The target is a HicB-like antitoxin domain-containing protein from a toxin-antitoxin system, with the sequence: MEKIRVEIQWCGHNFGATLSDNVPGAIALTAKTYQELMKAIPETLQFHVEGLLADGDAVPEWLAKGAYEFEYHLDTAALIRSCEQYASLAAISRASGVNARLLSHYANGLKKPRPAQRQRIVEGLHKIGRHLMSVV

The starting binder is a nanobody (VHH) of 116 residues: QLQLVESGGGLVQAGGSMRLSCAASGSIIDGLMGWHRQAPGKQRELVAAITDGQTGYDDSVKGRFTISRDNTKNTVYLQMNSLKVEDTAVYYCARRESGENPKTYWGQGTQVTVSS

Backbone model:
Amino acid sequence: MEKIRVEIQWCGHNFGATLSDNVPGAIALTAKTYQELMKAIPETLQFHVEGLLADGDAVPEWLAKGAYEFEYHLDTAALIRSCEQYASLAAISRASGVNARLLSHYANGLKKPRPAQRQRIVEGLHKIGRHLMSVV
Amino acid sequence: QLQLVESGGGLVQAGGSMRLSCAASGSIIDGLMGWHRQAPGKQRELVAAITDGQTGYDDSVKGRFTISRDNTKNTVYLQMNSLKVEDTAVYYCARRESGENPKTYWGQGTQVTVSS
Repeated sequence: MEKIRVEIQWCGHNFGATLSDNVPGAIALTAKTYQELMKAIPETLQFHVEGLLADGDAVPEWLAKGAYEFEYHLDTAALIRSCEQYASLAAISRASGVNARLLSHYANGLKKPRPAQRQRIVEGLHKIGRHLMSVV
Repeated sequence: QLQLVESGGGLVQAGGSMRLSCAASGSIIDGLMGWHRQAPGKQRELVAAITDGQTGYDDSVKGRFTISRDNTKNTVYLQMNSLKVEDTAVYYCARRESGENPKTYWGQGTQVTVSS
């Protein structure tokens, strides 16, 4: 199973995505919401692949057959913004222990966390997610 | 059968601008519309796509090309600015249907030639 790495970033007013080099061509997408972006990525890739196939040959078989899965890598701003409809900055702050003002700076791209600080944010989001999954 | 008719291609000097149009014989609201291009000896590749207000571009044209649509005219446009010699290609309008077994429809293509 081939992996297509998708780099996702917050661009001030929308989300942007770029696909990894193992996909022929350089594909960049934007969408206003994370949900719209996640829907558009596979559809746009298949549209691109249809163009490659219309010329006859030079498409990796794994790509032509859909034998791949996406691996999403969000920058910290995109990570926080992709969760906005589920978790406020205050909720993430409480769950992660990261100061809410600092989270705001990350969400606006004004600061970039070191790996350890990013991990705290991710663990906070996982804590929220585990609680949501436990309800009956 | 859905039909797609491109227009607006031709010869332009590098640094110039050109607008391509693609008129569809039916509604374009549902589904993915876009432009592909094929240079001599090269693969046909995606240039720009549009659906439900989302857009995608090849990195080489981002910031120079703008895709848009007019649903009342069932027409998709490609505004091409700051054209380069490497943008020379046949440009194809395409539509991909949504659903379980999507079918892609292609226009006949329009030649864009950028001279230095």

The site on the target comprises a strand from I27 to A31, a helical stretch between E36 and A54, and adjoining loop residues such as A26 and D55. Numbering runs sequentially along each chain and follows no antibody scheme. Nothing here rests on measurement, as all structures and outcomes are predicted. Each candidate makes one replacement in the current lead, the best binder so far, which at first is the starting design.

As a result of A94F, in CDR3, predicted affinity toward the target is lost. The replacement exchanges a methyl group for a bulky aromatic side chain. Neither this candidate nor the starting design is placed reliably on the target, so no particular contact accounts for the loss.

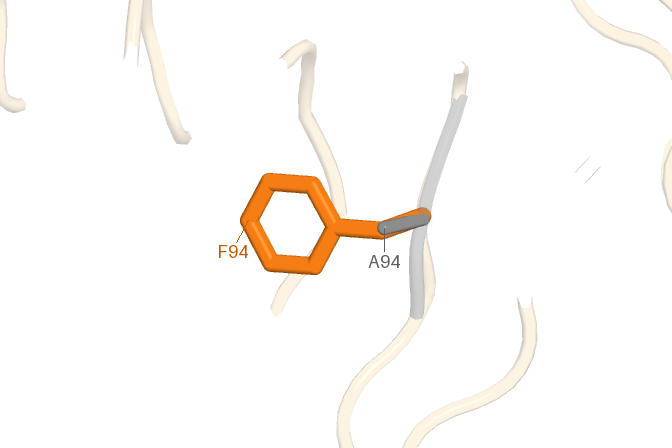
A94F is shown with the old binder laid onto the new pose, the old side chain gray and the new one orange; target residues, blue elsewhere, are too distant to be drawn. Only one of the repeated predictions is pictured each time, with dashes for its possible hydrogen bonds; a bond that most other predictions lack is treated as absent in the text.

Computed scoring places G99S, also in CDR3, about level with the current lead. The serine forms no persistent contact with the target, which may be why its hydroxyl brings no clear benefit. Glycine is retained.

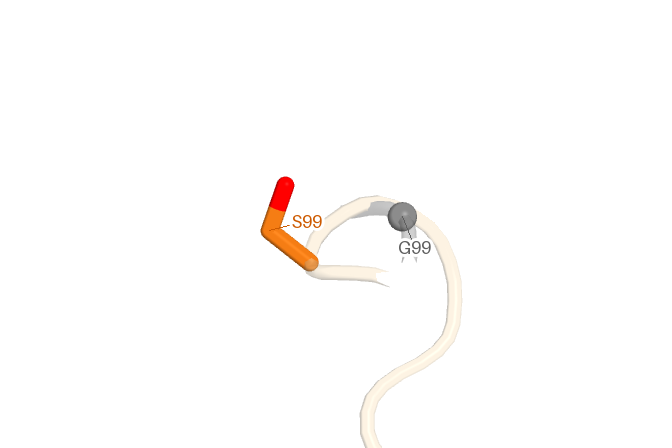
G99S is shown, with no target residue near enough to draw.

L32Y, in CDR1, makes predicted binding weaker. Tyrosine is larger and more polar than leucine, and its ring is rigid, but without a dependable model of either complex these properties cannot be tied to the result.

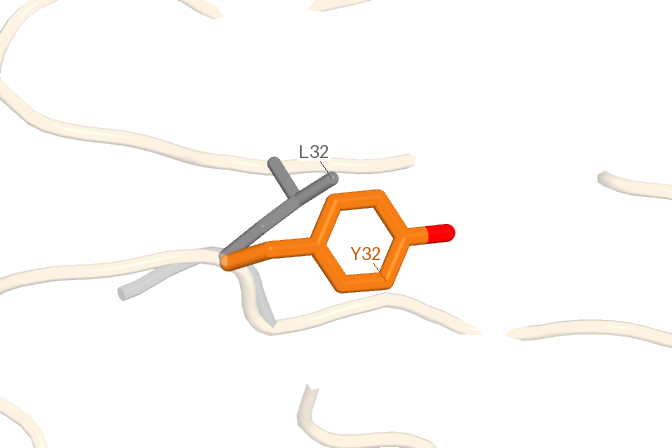
L32Y is shown with the old binder laid onto the new pose and no target residue in range.

Carrying T55Y in CDR2, the binder is expected to interact more weakly with the target than the current lead does. A small, β-branched residue suited to extended backbone gives way to a large aromatic one. The binding geometry remains uncertain, as does the cause.

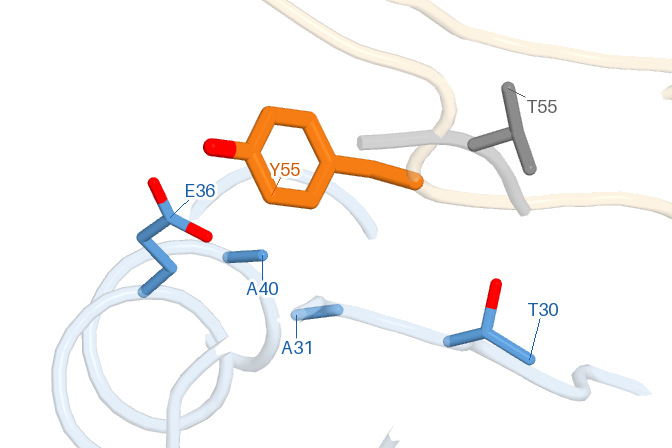
T55Y is shown with target residues T30, A31, E36 and A40.

The next candidate is A94V, and its predicted affinity worsens. It too lacks a trustworthy placement. Since valine and phenylalanine both rank below alanine, binder position 94 may have little room for added bulk.

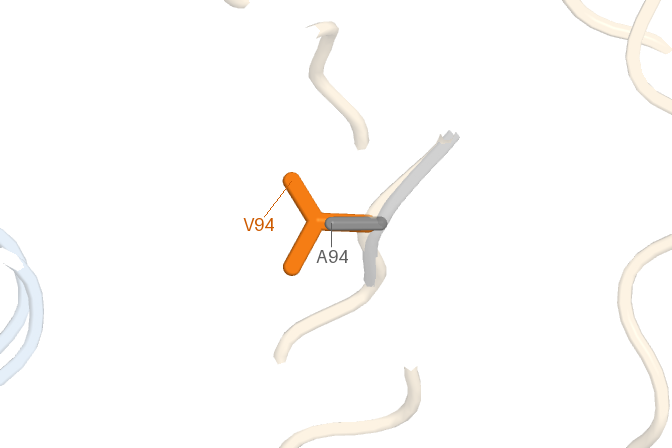
A94V is shown with the old binder laid onto the new pose and no target residue nearby.

With G34N, in CDR1, modelled affinity is lost. Asparagine introduces a polar side chain where there was none and restricts the backbone, although the complex is too uncertain to show whether either change matters.

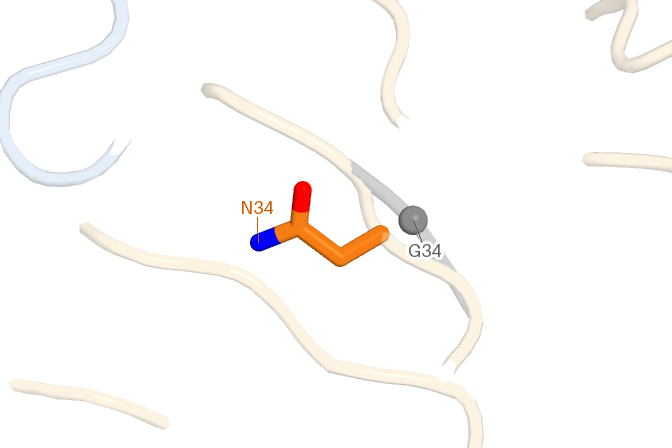
G34N is shown with the old binder laid onto the new pose and no target residue close enough to appear.

Prediction places G34A below the current lead. Again there are no reliable contacts to interpret, but a penalty for even a methyl group suggests that this position needs the small size or backbone freedom of glycine.

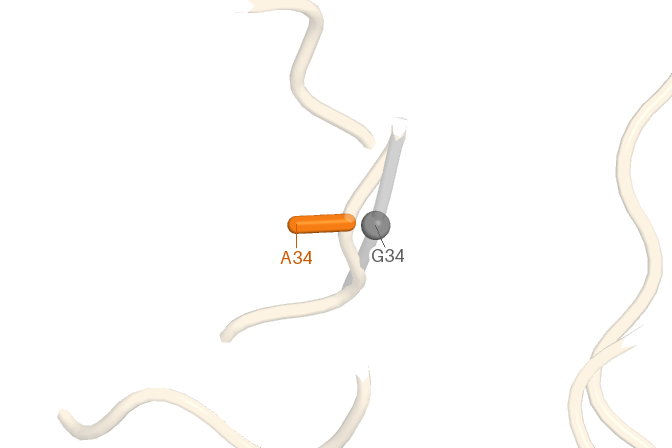
G34A is shown with the old binder laid onto the new pose and no target residue within drawing distance.

R96S, in CDR3, weakens computed binding. It removes a long, positively charged side chain, which could matter at a site with several acidic residues, but neither complex is defined well enough to confirm this. The starting design remains the current lead.

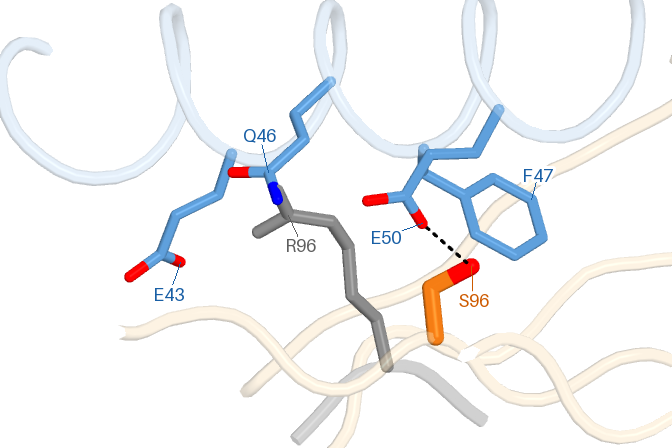
R96S is shown with target residues E43, Q46, F47 and E50.

Carrying G56A in CDR2, the binder forms a stronger predicted interaction than the current lead. The complex now has a well-defined arrangement, in which the new methyl group rests against L29 of the target strand. Alanine plausibly helps both by supplying this small hydrophobic contact and by limiting the flexibility that glycine allows. G56A is carried forward.

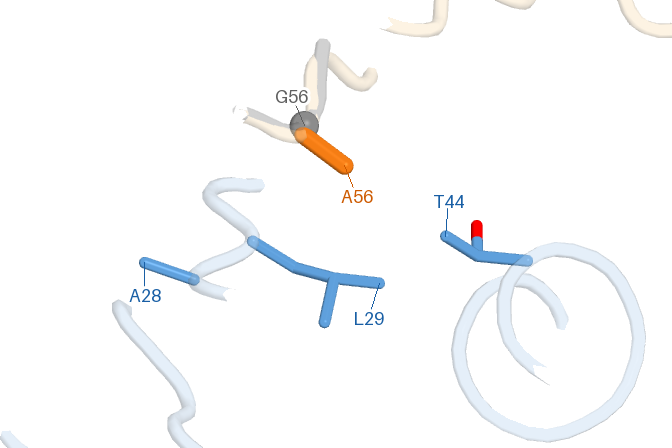
G56A is shown with target residues A28, L29 and T44.

The following replacement is R96K, and expected affinity declines. In the current lead, the arginine lies against target Q46 and F47 and forms a salt bridge with target E50. Lysine preserves the packing but loses the salt bridge. Positive charge alone therefore seems insufficient, and the reach and broad guanidinium group of arginine may be what engages E50, a reading that also fits R96S.

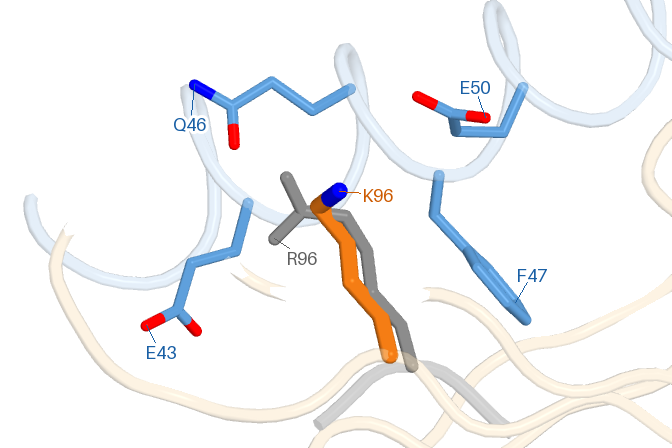
R96K is shown with target residues E43, Q46, F47 and E50.

As a result of L32M, the binder gains predicted affinity. Leucine contacts E43 and F47 on the target helix, and methionine keeps both while adding T44. Its unbranched, flexible side chain probably follows the helical surface more closely than leucine or the earlier tyrosine can. The current lead now carries G56A and L32M.

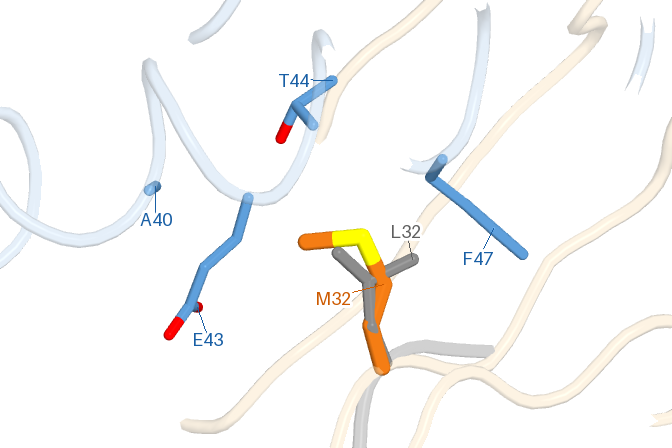
L32M is shown with target residues A40, E43, T44 and F47.

Computed scoring of G34N on this new background places it far below the current lead. The glycine only grazes target F47, and with asparagine the binder no longer has a reliable placement. A likely interpretation, consistent with both earlier candidates at this position, is that the absence of a side chain leaves space for the target's aromatic ring.

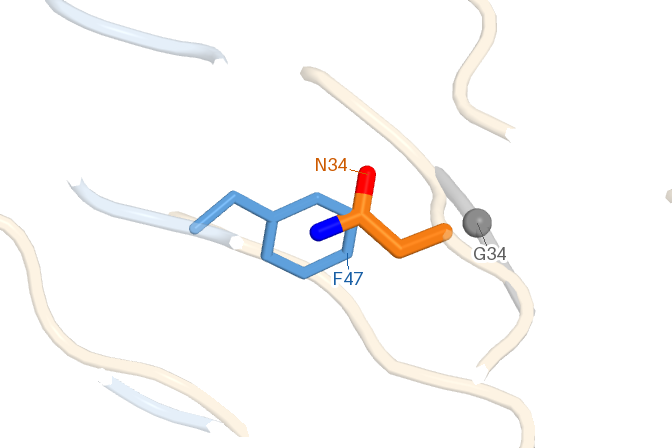
G34N is shown laid onto the earlier design's pose, with target residue F47.

Y57E, in CDR2, makes modelled binding weaker. Both residues form the same backbone-to-backbone hydrogen bond with target A28, so the contacts do not explain the difference. Glutamate may support an extended backbone less well than tyrosine, or its charge may be unwelcome near an acidic site.

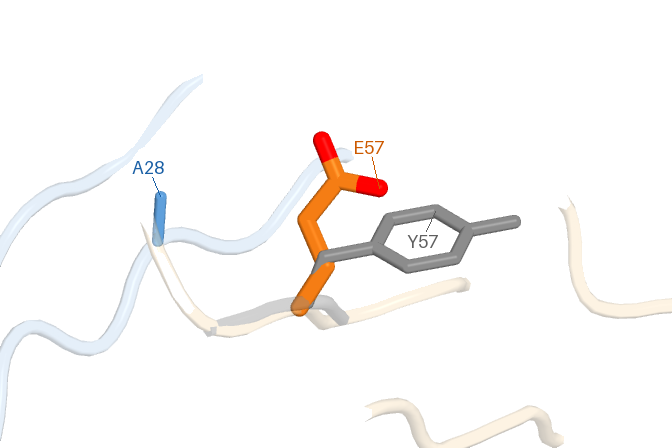
Y57E is shown with target residue A28.

Carrying A56V, the binder is predicted to interact far more weakly than the current lead. Valine still meets target L29, but contacts shift elsewhere. Binder Q54 leaves target A31 and A40 for E36, and the backbone of binder L46 loses its hydrogen bond to target H48. The branched side chain appears to be too large and to displace the binder, which would make alanine the right size between glycine and valine.

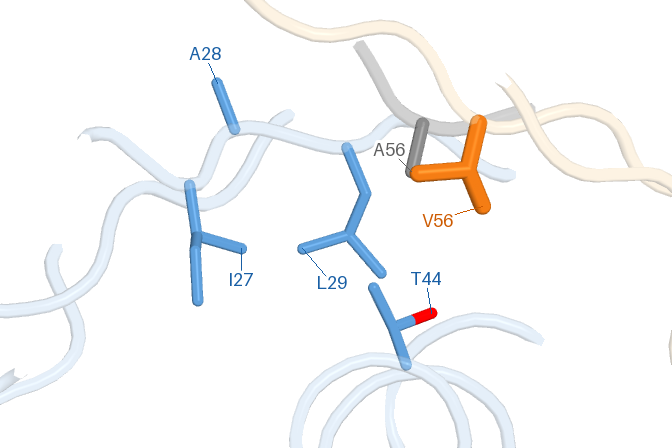
A56V is shown with target residues I27, A28, L29 and T44.

For M32Q, predicted affinity worsens. Glutamine keeps the contact with target F47 and forms a hydrogen bond to T44, but gives up the packing of methionine against E43 and T44. As the two side chains are similar in length, the result suggests that this hydrogen bond does not repay the lost nonpolar contact and the cost of taking an amide out of water.

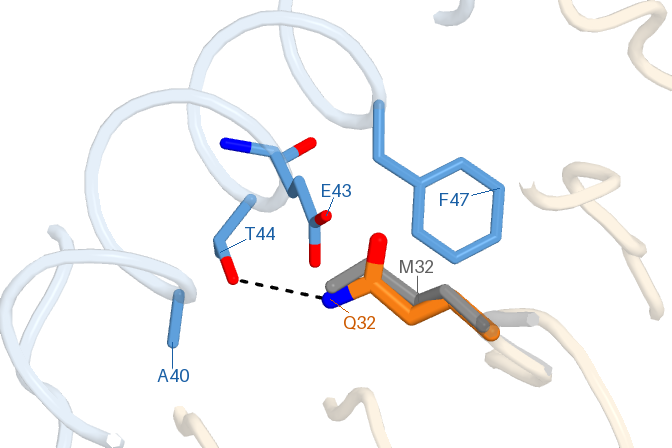
M32Q is shown with target residues A40, E43, T44 and F47.

As a result of R96H, much predicted affinity is lost. In the current lead, the arginine packs against target Q46 and F47, donates a hydrogen bond to Q46 and pairs with E50. With histidine, the complex cannot be modelled with confidence. Being shorter and mostly uncharged at neutral pH, histidine presumably cannot reproduce these interactions.

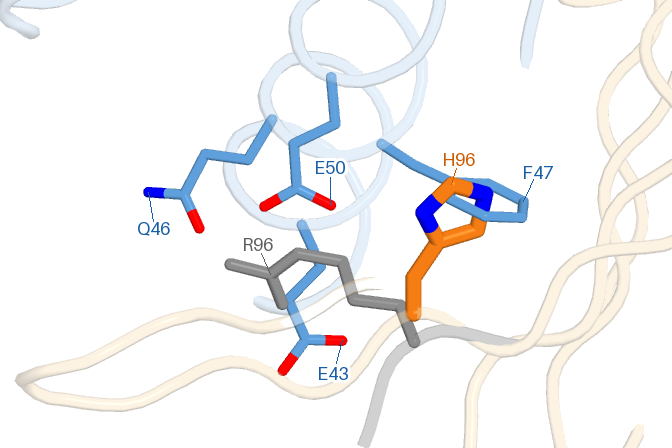
R96H is shown laid onto the earlier design's pose, with target residues E43, Q46, F47 and E50.

Prediction places Q54A, in CDR2, far above the current lead. Glutamine packs against target A31 and A40, whereas alanine only brushes these residues and T30. New contacts appear elsewhere: binder Q43 and D58 form hydrogen bonds to the backbone of target L52 and A26, respectively, and binder R44 forms a salt bridge with target D55. In exchange, binder H36 loses a hydrogen bond to the backbone of target F47, and binder W106 no longer packs against target E50. The shorter side chain seems to let the whole nanobody settle differently on the site, and the replacement is kept.

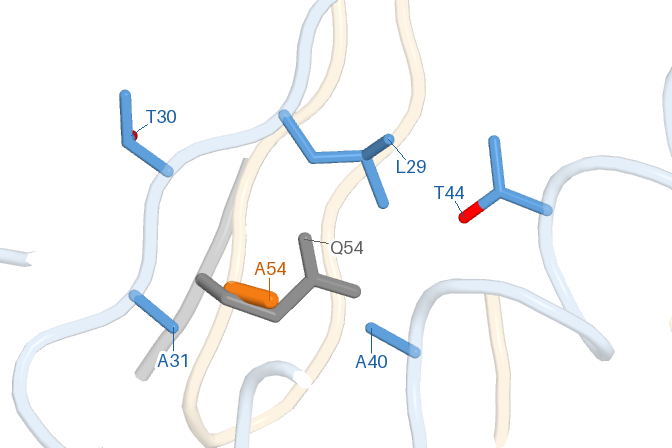
Q54A is shown with target residues L29, T30, A31, A40 and T44.

The best design of the series combines L32M, Q54A and G56A. It has a confidently modelled interface and ranks far above the starting design in predicted binding. Its sequence is: QLQLVESGGGLVQAGGSMRLSCAASGSIIDGMMGWHRQAPGKQRELVAAITDGATAYDDSVKGRFTISRDNTKNTVYLQMNSLKVEDTAVYYCARRESGENPKTYWGQGTQVTVSS

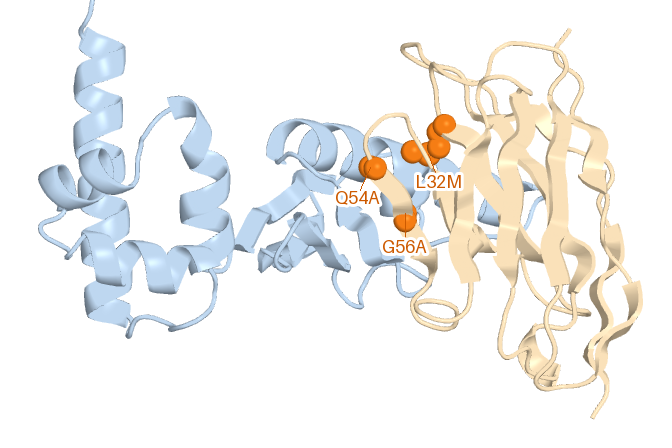
The final complex is shown with the target pale blue, the binder pale orange and the side chains that differ from the start as orange spheres.

Taken together, the predictions favor a binder that engages the target's helix and strand at once. On the helix, target F47 is surrounded by binder M32, H36, L46, A49, A94, R96 and T104. The preferred residues here are a flexible, nonpolar methionine at position 32 and an arginine at 96 that reaches target E50, with glycine at 34 and alanine at 94 apparently leaving room for the ring. Toward the end of the helix, binder framework residues Q38, Q43 and R44 add polar contacts around target L52 and D55, although no candidate tests them directly.

Along the strand and its adjoining loop, binder T55, Y57 and D59 pair backbone to backbone with target T30, A28 and A26. The predictions favor keeping threonine at 55 and tyrosine at 57, with alanine at 56 against target L29 and another alanine at 54. They disfavor added bulk at binder positions 34, 54, 55, 56 and 94, tyrosine or glutamine at 32, glutamate at 57, and every tested substitute for arginine at 96, including lysine.